A nanobody against fumarase D: which side chains suit a helical surface

The target was fumarase D from the bacterium Rouxiella, possibly a single domain of it. Fumarases interconvert fumarate and malate.

Target sequence: MSYEEPNALYAEACKLIGDTAFHFAVMGKETNKSEIADFLKSTLREKKESQQSVEKSLLYAIKLLEESFDNESKESKSAFEDKACQKK

The binder was a nanobody, a single antibody domain that reaches its target mainly through three loops, CDR1, CDR2 and CDR3. Its residues are numbered straight along the chain, not by an antibody scheme.

Starting nanobody sequence: EVQLVESGGGLVQPGGSLRLSCAASGGTSGIGNIGWFRQAPGKEREFVAAIWRVFGDTAYADSVKGRFTISADNSKNTAYLQMNSLKPEDTAVYYCAKVDGGTPDDWGQGTLVTVSS

Modelled complex:
């Protein structure tokens, strides 16, 4: 019920997903949820290895993408079709 | 509202170098995510380089890899494009744009680079 509480964080996470899609497009890479998630996870690892601060939006973007994978059960597939983030 | 102003264009001989600047005013702190694009006469605007703050990463068009370097100085709200080993094919009007969220916008007015012997 509370998915609307962090609207600003959700919007920033969707921007990061769009940033990744653009990055992939200019590099000629295929764009799909799995590749976007892998890129964001590698970004997180690099920031932690470099002792840099990690944006909350980066963590949330990864969470959103991982939740869509976990929801591929029969029940989750129905909800996924209705509520998937529109970002590429 | 962010406004971007490009500078640093000019006439240079093949093999020469130029540094372009993209200065931002207004908006939130920092320069954000910036892309450089160029448009030669009679051609469509094409991607040159981009820099992403969160990713700590850059991307370059194949035609400029190894010759151009994009960077940013957040204290000055400015992004830079260092162009080395310039070729006549690099002649174009160069534009910077905000690329936050994956859609270029807030375009500058452009700065002309001419590479000619």
């Amino acid at each position: 019920m509370s998915y609307e509480e962090p609207n600003a964080l959700y919007a920033e996470a969707c921007k990061l997903i769009g940033d990744t899609a653009f990055h992939f497009a200019v590099m000629g890479k295929e764009t799909n949820k799995s590749e976007i998630a892998d890129f964001l996870k590698s970004t997180l690892r690099e920031k932690k290895e470099s002792q840099q601060s990690v944006e909350k939006s980066l963590l949330y973007a990864i969470k959103l993408l991982e939740e869509s994978f976990d929801n591929e059960s029969k029940e989750s597939k129905s909800a996924f079709e209705d509520k998937a983030c529109q970002k590429k | 509202e962010v406004q971007l102003v490009e500078s640093g264009g000019g006439l240079v001989q093949p093999g020469g170098s130029l540094r372009l600047s993209c200065a931002a005013s207004g908006g939130t702190s920092g320069i954000g995510n910036i892309g450089w694009f160029r448009q030669a006469p009679g051609k469509e605007r094409e991607f040159v380089a981009a820099i992403w703050r969160v990713f700590g990463d850059t991307a370059y068009a194949d035609s400029v890899k190894g010759r151009f370097t994009i960077s940013a100085d957040n204290s000055k709200n400015t992004a830079y494009l260092q162009m080395n080993s310039l070729k006549p094919e690099d002649t174009a009007v160069y534009y910077c744009a905000k690329v936050d969220g994956g859609t270029p916008d807030d375009w500058g007015q452009g700065t002309l680079v001419t590479v000619s012997s």

The site was mostly helical. It offered greasy side chains, such as the target's Phe22, Val26 and Phe39, beside polar or charged ones, such as its Asp19, His23, Lys47 and Glu55. In the starting design, the nanobody's CDR2 lay across much of this surface, with Trp52 on the target's Asp19, Phe22 and His23, and Phe55 on its Asp19, Thr20, Phe39 and Leu40. In CDR3, Val99 and Pro104 touched the target's Phe22, while the backbone of Gly101 and Gly102 hydrogen-bonded to its Asp19. All structures and outcomes here were computed by a structure prediction model, and none has been tested in the laboratory.

The first mutant joined two mutations, arginine 53 to tyrosine in CDR2 and glycine 102 to serine in CDR3. It was less likely to bind than the starting design, by the model, so neither mutation was kept. Arg53 had no lasting contact with the target, but Gly102 had its backbone hydrogen bond to the target's Asp19. The mutant's placement was too uncertain to read new contacts. Serine's added bulk may have been unwelcome at 102, though the pair cannot be separated.

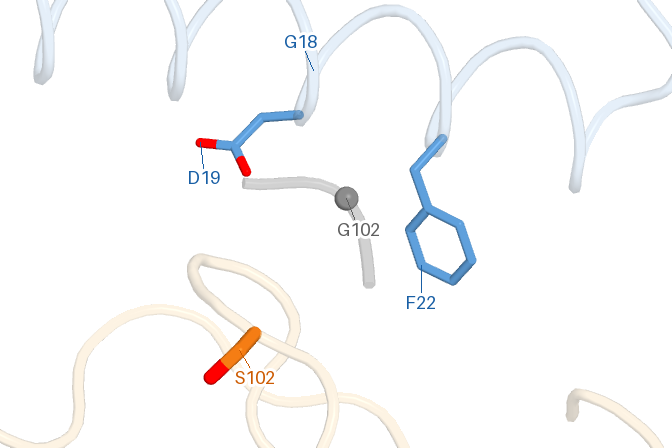
Glycine 102 to serine, laid onto the earlier design's pose, with the old side chain gray, the new one orange, and the target's Gly18, Asp19 and Phe22 blue. Here and below, any dashes link polar atoms that lie close in one sampled model; only those that persist from model to model count as bonds in the text.

Next came phenylalanine 55 to leucine, in CDR2. This mutant was more likely to bind, by the model, and became the best design so far. Phe55 had touched the target's Asp19, Thr20, Phe39 and Leu40; Leu55 touched its Leu16, Asp19 and Phe39. The backbone bond from Gly102 to Asp19 was lost. The contacts alone do not explain the gain, but a smaller greasy side chain may simply have fitted better.

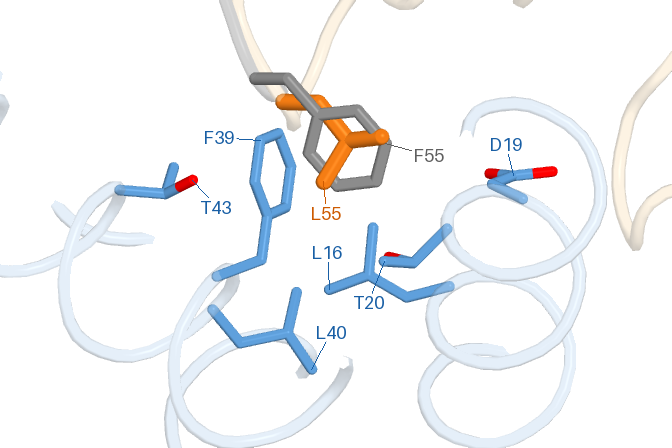
Phenylalanine 55 to leucine, near the target's Leu16, Asp19, Thr20, Phe39, Leu40 and Thr43.

With Leu55 in place, another mutant combined aspartate 57 to asparagine in CDR2 with glycine 101 to tyrosine in CDR3. The model rated it less likely to bind, and both mutations were dropped. Asp57 had packed against and hydrogen-bonded to the target's His23, and the backbone of Gly101 had bonded to its Asp19 and Lys88. No reliable new contacts could be read. Losing aspartate's charge beside His23, adding tyrosine's bulk, or both may have hurt.

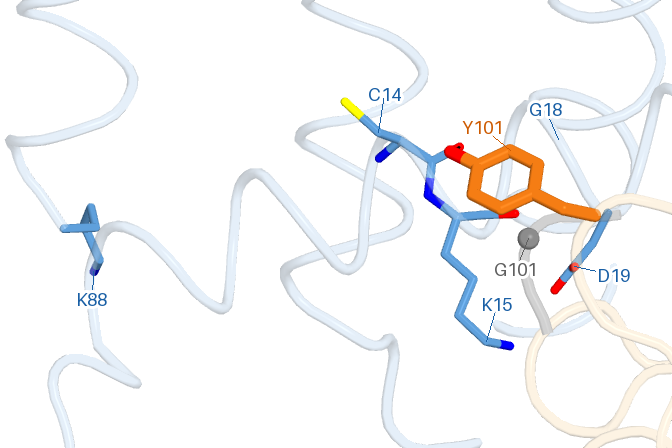
Glycine 101 to tyrosine, near the target's Cys14, Lys15, Gly18, Asp19 and Lys88.

The following mutation was glycine 56 to serine, in CDR2. By the model, this mutant was more likely to bind, and serine 56 was carried forward. Gly56 had made no lasting contact, whereas Ser56 hydrogen-bonded to the target's Lys47. A small polar side chain probably suited this polar spot.

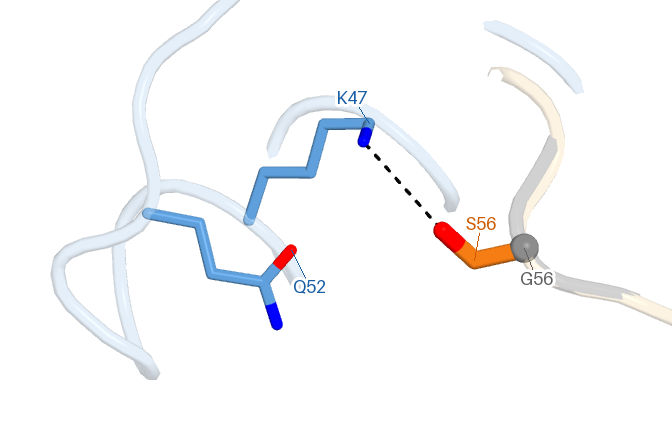
Glycine 56 to serine, near the target's Lys47 and Gln52.

Valine 99 to arginine was then tried in CDR3. The mutant was far less likely to bind, by the model, and valine stayed. Val99 had rested on the target's Phe22, a greasy partner. Arginine is long and charged, probably a poor match for that neighbor, although its modelled position was too unsure to show where it went.

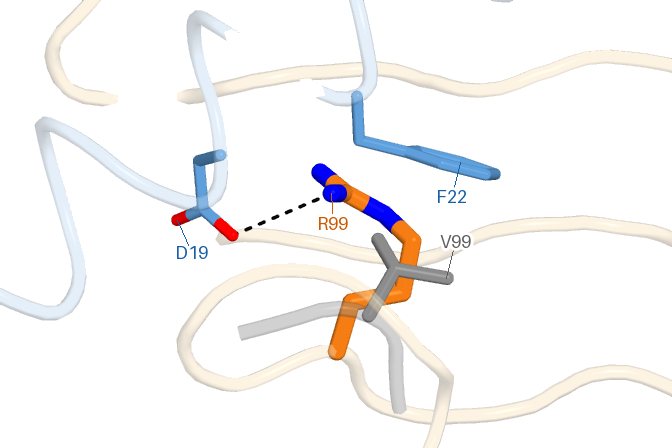
Valine 99 to arginine, near the target's Asp19 and Phe22.

Leucine 55 to phenylalanine put the original residue back, now alongside Ser56. This mutant was less likely to bind, by the model, so leucine was retained. Phe55 touched more of the target, adding Thr20 and Leu40 to Leu16, Asp19 and Phe39, and the Gly102 backbone bond to Asp19 returned. Yet Ser56 lost its bond to the target's Lys47. The larger ring may have disturbed its neighbor; more contacts did not mean a better prediction.

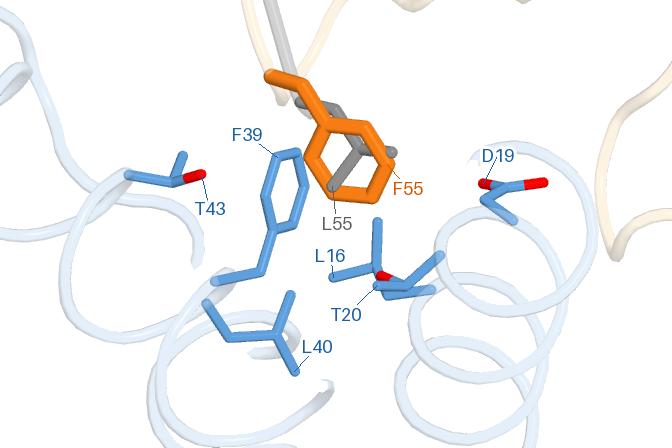
Leucine 55 to phenylalanine, near the target's Leu16, Asp19, Thr20, Phe39, Leu40 and Thr43.

Two mutations came together in the next mutant: alanine 59 to histidine in CDR2 and glycine 102 to arginine in CDR3. It was far less likely to bind, by the model, and neither was kept. Ala59 had made light contact with the target's Val26 and Met27, and Gly102 with its Gly18, Asp19 and Phe22. Both replacements were much larger, so crowding is a plausible cause, but the share of each is unknown and the new placement was unclear.

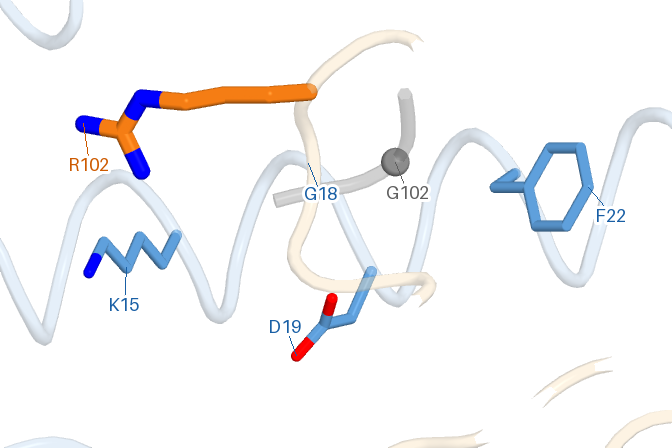
Glycine 102 to arginine, laid onto the earlier design's pose, near the target's Lys15, Gly18, Asp19 and Phe22.

Leucine 55 to proline tested a different greasy residue in CDR2. By the model, binding became far less likely, and leucine remained. Leu55 had packed against the target's Leu16, Asp19 and Phe39; no dependable contacts could be assigned to Pro55. Proline is greasy too, but its rigid ring may not have suited the loop.

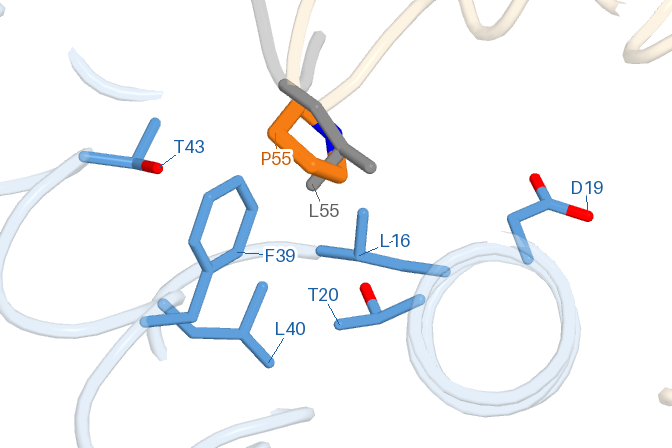
Leucine 55 to proline, near the target's Leu16, Asp19, Thr20, Phe39, Leu40 and Thr43.

Glycine 102 to histidine was made alone, in CDR3. The model judged this mutant far less likely to bind, so glycine was kept. Gly102 had sat lightly against the target's Gly18, Asp19 and Phe22. The modelled pose was again unsure, but a bulky ring in place of no side chain probably crowded the spot.

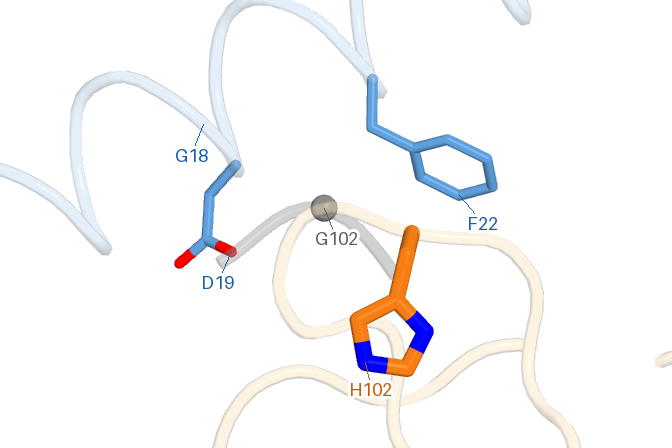
Glycine 102 to histidine, near the target's Gly18, Asp19 and Phe22.

At the neighboring CDR3 position, glycine 101 was changed to lysine. This mutant too was far less likely to bind, by the model, and was set aside. The backbone of Gly101 had hydrogen-bonded to the target's Asp19. Lysine's positive charge might have been expected to help near that aspartate, but its length may have cost more than its charge gave. Its contacts could not be read with confidence.

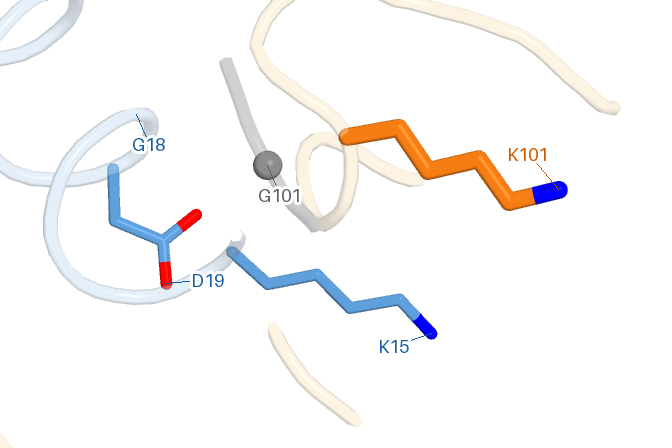
Glycine 101 to lysine, laid onto the earlier design's pose, near the target's Lys15, Gly18 and Asp19.

Another CDR2 pair was valine 54 to alanine with leucine 55 to glutamate. The mutant was far less likely to bind, by the model, and the best design so far was unchanged. Val54 had packed against the target's Leu16 and Glu55, with a backbone bond to its Lys47, and Leu55 had covered its Leu16, Asp19 and Phe39. The pair gave up greasy surface and added a negative charge, a likely handicap, though no settled pose showed which mattered more.

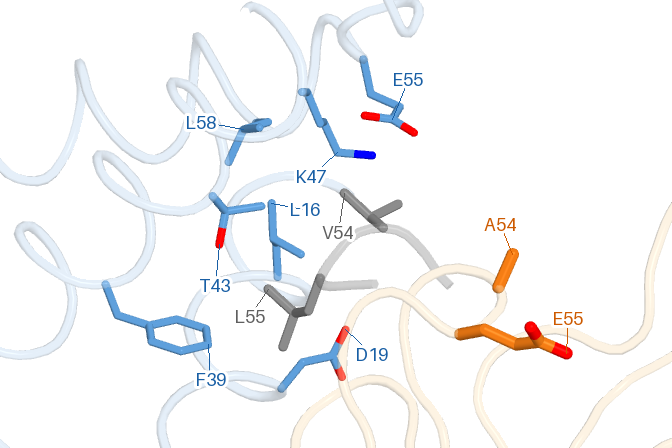
Valine 54 to alanine and leucine 55 to glutamate, laid onto the earlier design's pose, near the target's Leu16, Asp19, Phe39, Thr43, Lys47, Glu55 and Leu58.

Tryptophan 52 to phenylalanine, in CDR2, was joined with aspartate 105 to threonine, in CDR3. The pair was more likely to bind, by the model, and both mutations were carried forward. Phe52 kept Trp52's contacts with the target's Asp19, Phe22 and His23, while residue 105 had no lasting contact before or after. Nearby, Leu55 exchanged Asp19 for Thr20, Asp57 reached Phe39, and the backbone of Thr58 bonded to His23. A smaller aromatic ring may have let the loop settle, but the two mutations were not tested apart.

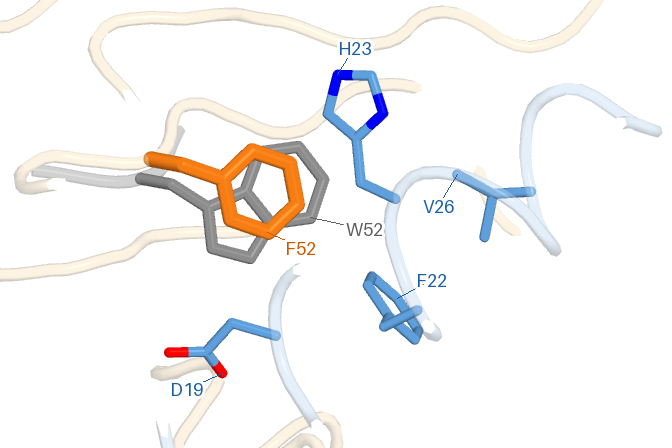
Tryptophan 52 to phenylalanine, near the target's Asp19, Phe22, His23 and Val26.

Phenylalanine 52 to leucine was next paired with valine 99 to tryptophan. This mutant was far less likely to bind, by the model, and neither mutation stayed. Both original residues had packed against the target's Phe22. One change removed an aromatic ring and the other added a large one, so either may have spoiled the fit; the pose was too doubtful to say.

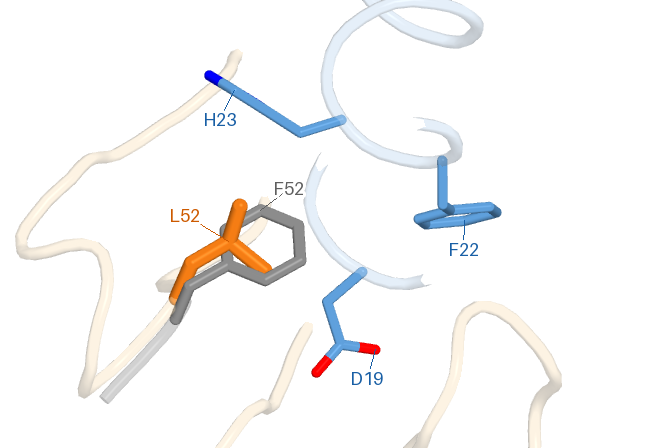
Phenylalanine 52 to leucine, near the target's Asp19, Phe22 and His23.

A further CDR2 pair was phenylalanine 52 to glycine and leucine 55 to valine. By the model it was far less likely to bind, and it was rejected. Phe52 had covered the target's Asp19, Phe22 and His23, and Leu55 its Leu16, Thr20, His23 and Phe39. Glycine has no side chain to cover anything, a probable loss, but valine's part cannot be isolated and no firm new contacts emerged.

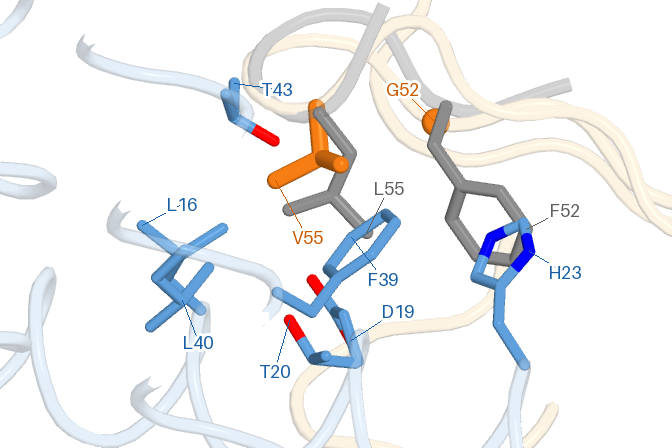
Phenylalanine 52 to glycine and leucine 55 to valine, near the target's Leu16, Asp19, Thr20, His23, Phe39, Leu40 and Thr43.

Phenylalanine 52 to tyrosine came with proline 104 to leucine, in CDR3. This mutant was more likely to bind, by the model, and both mutations joined the best design so far. Tyr52 still packed against the target's Phe22 and His23 and gained a hydrogen bond to His23, though it left Asp19. Leu104 rested on Phe22, as Pro104 had. Phe47's contact with Phe22 and Thr58's backbone bond to His23 disappeared. Tyrosine's added polar group may have helped, but leucine may have contributed too.

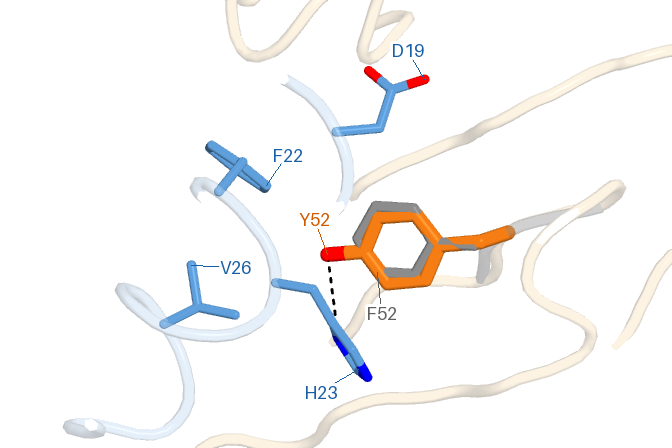
Phenylalanine 52 to tyrosine, near the target's Asp19, Phe22, His23 and Val26.

Tyrosine 52 to leucine and leucine 55 to aspartate were then combined. The result was far less likely to bind, by the model, and both were discarded. Leu52 touched the target's Asp19, His23 and Phe39 but not its Phe22. Asp55 met Phe39 and Thr43, and lay near the target's Glu46, another negative charge. Ser56's bond to Lys47 also vanished. That repulsion probably hurt, alongside the lost aromatic ring.

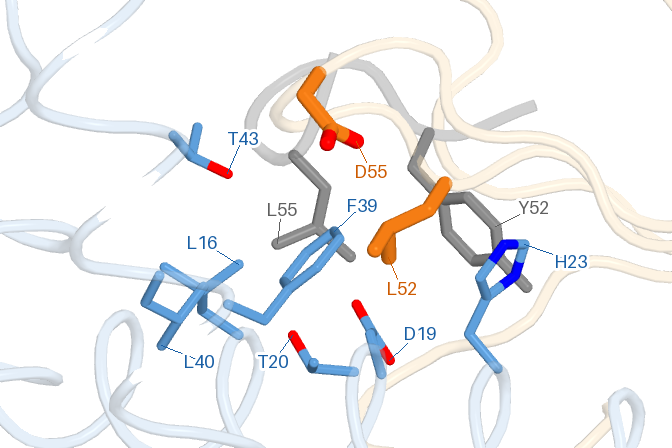
Tyrosine 52 to leucine and leucine 55 to aspartate, near the target's Leu16, Asp19, Thr20, His23, Phe39, Leu40 and Thr43.

Isoleucine 31 to leucine, in CDR1, was paired with serine 56 to glycine. This mutant was about as likely to bind, by the model, and the best design so far was left as it was. Residue 31 had no lasting contact in either form. Gly56 lost the hydrogen bond to the target's Lys47, so that bond may have counted for little here, unless leucine 31 offset its loss.

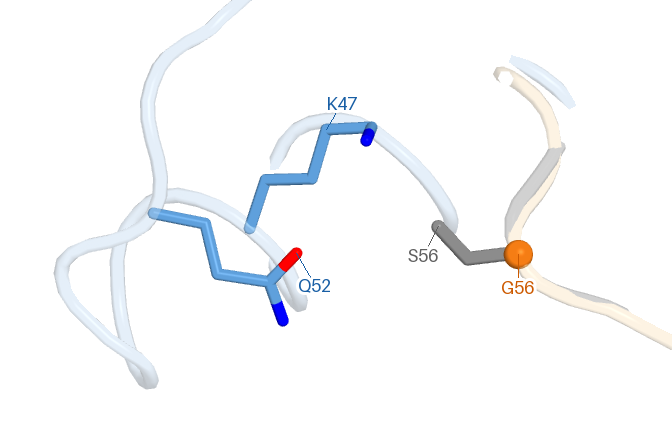
Serine 56 to glycine, near the target's Lys47 and Gln52.

Tyrosine 52 to histidine was made by itself. It was far less likely to bind, by the model, and tyrosine was kept. His52 packed against and hydrogen-bonded to the target's Asp19, but lost Tyr52's contacts with Phe22 and His23. Leu55 and Asp57 also lost contact with His23, and Ser56 lost its bond to Lys47. The new polar contact probably did not repay the lost cover over Phe22.

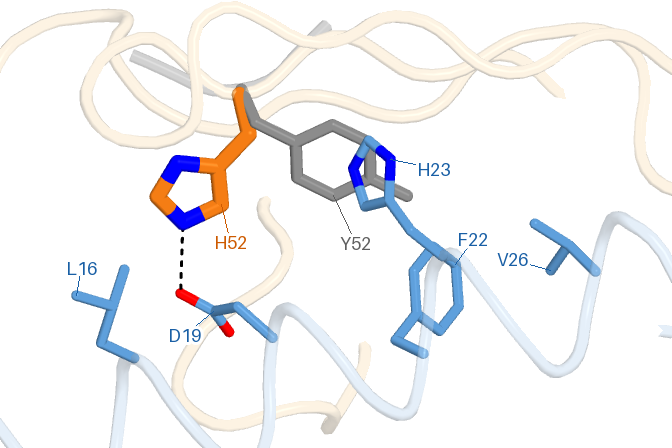
Tyrosine 52 to histidine, near the target's Leu16, Asp19, Phe22, His23 and Val26.

The overall best was therefore the design carrying Tyr52, Leu55, Ser56, Leu104 and Thr105. It was far more likely to bind than the starting design, by the model, and its predicted pose was confident.

Final nanobody sequence: EVQLVESGGGLVQPGGSLRLSCAASGGTSGIGNIGWFRQAPGKEREFVAAIYRVLSDTAYADSVKGRFTISADNSKNTAYLQMNSLKPEDTAVYYCAKVDGGTLTDWGQGTLVTVSS

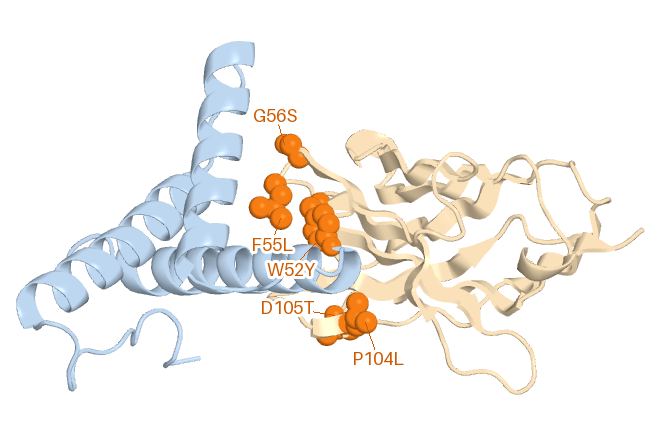
The whole final complex, with the target pale blue, the nanobody pale orange, and the side chains that differ from the start as orange spheres.

For this target, the predictions favored a CDR2 that covers the helices with well-sized side chains. Position 52 needed an aromatic ring over the target's Phe22 and His23: phenylalanine and tyrosine did well in the mutants that carried them, while histidine alone was far worse. Position 55 favored leucine. Phenylalanine was worse and proline far worse, and the acidic residues failed in pairs, so a charge there looks unwise but is less firmly judged. Serine at 56 helped when first added, yet later seemed nearly optional.

In CDR3, the predictions favored a modest greasy residue at 99, against the target's Phe22, and clearly opposed arginine. Leucine at 104 was acceptable beside the same phenylalanine, though its own benefit is unproven. Positions 101 and 102 were best left as glycine, close to the target's Asp19: every larger residue tried there did worse, including lysine at 101 and histidine at 102 on their own. Asp57, which reached the target's His23, and Val54, which packed against its Leu16 and Glu55, are sensible to keep, but each was changed only alongside another residue. The broader lesson is to match size and greasiness first, and not to count on an added charge or a longer list of contacts to make up for a poor fit.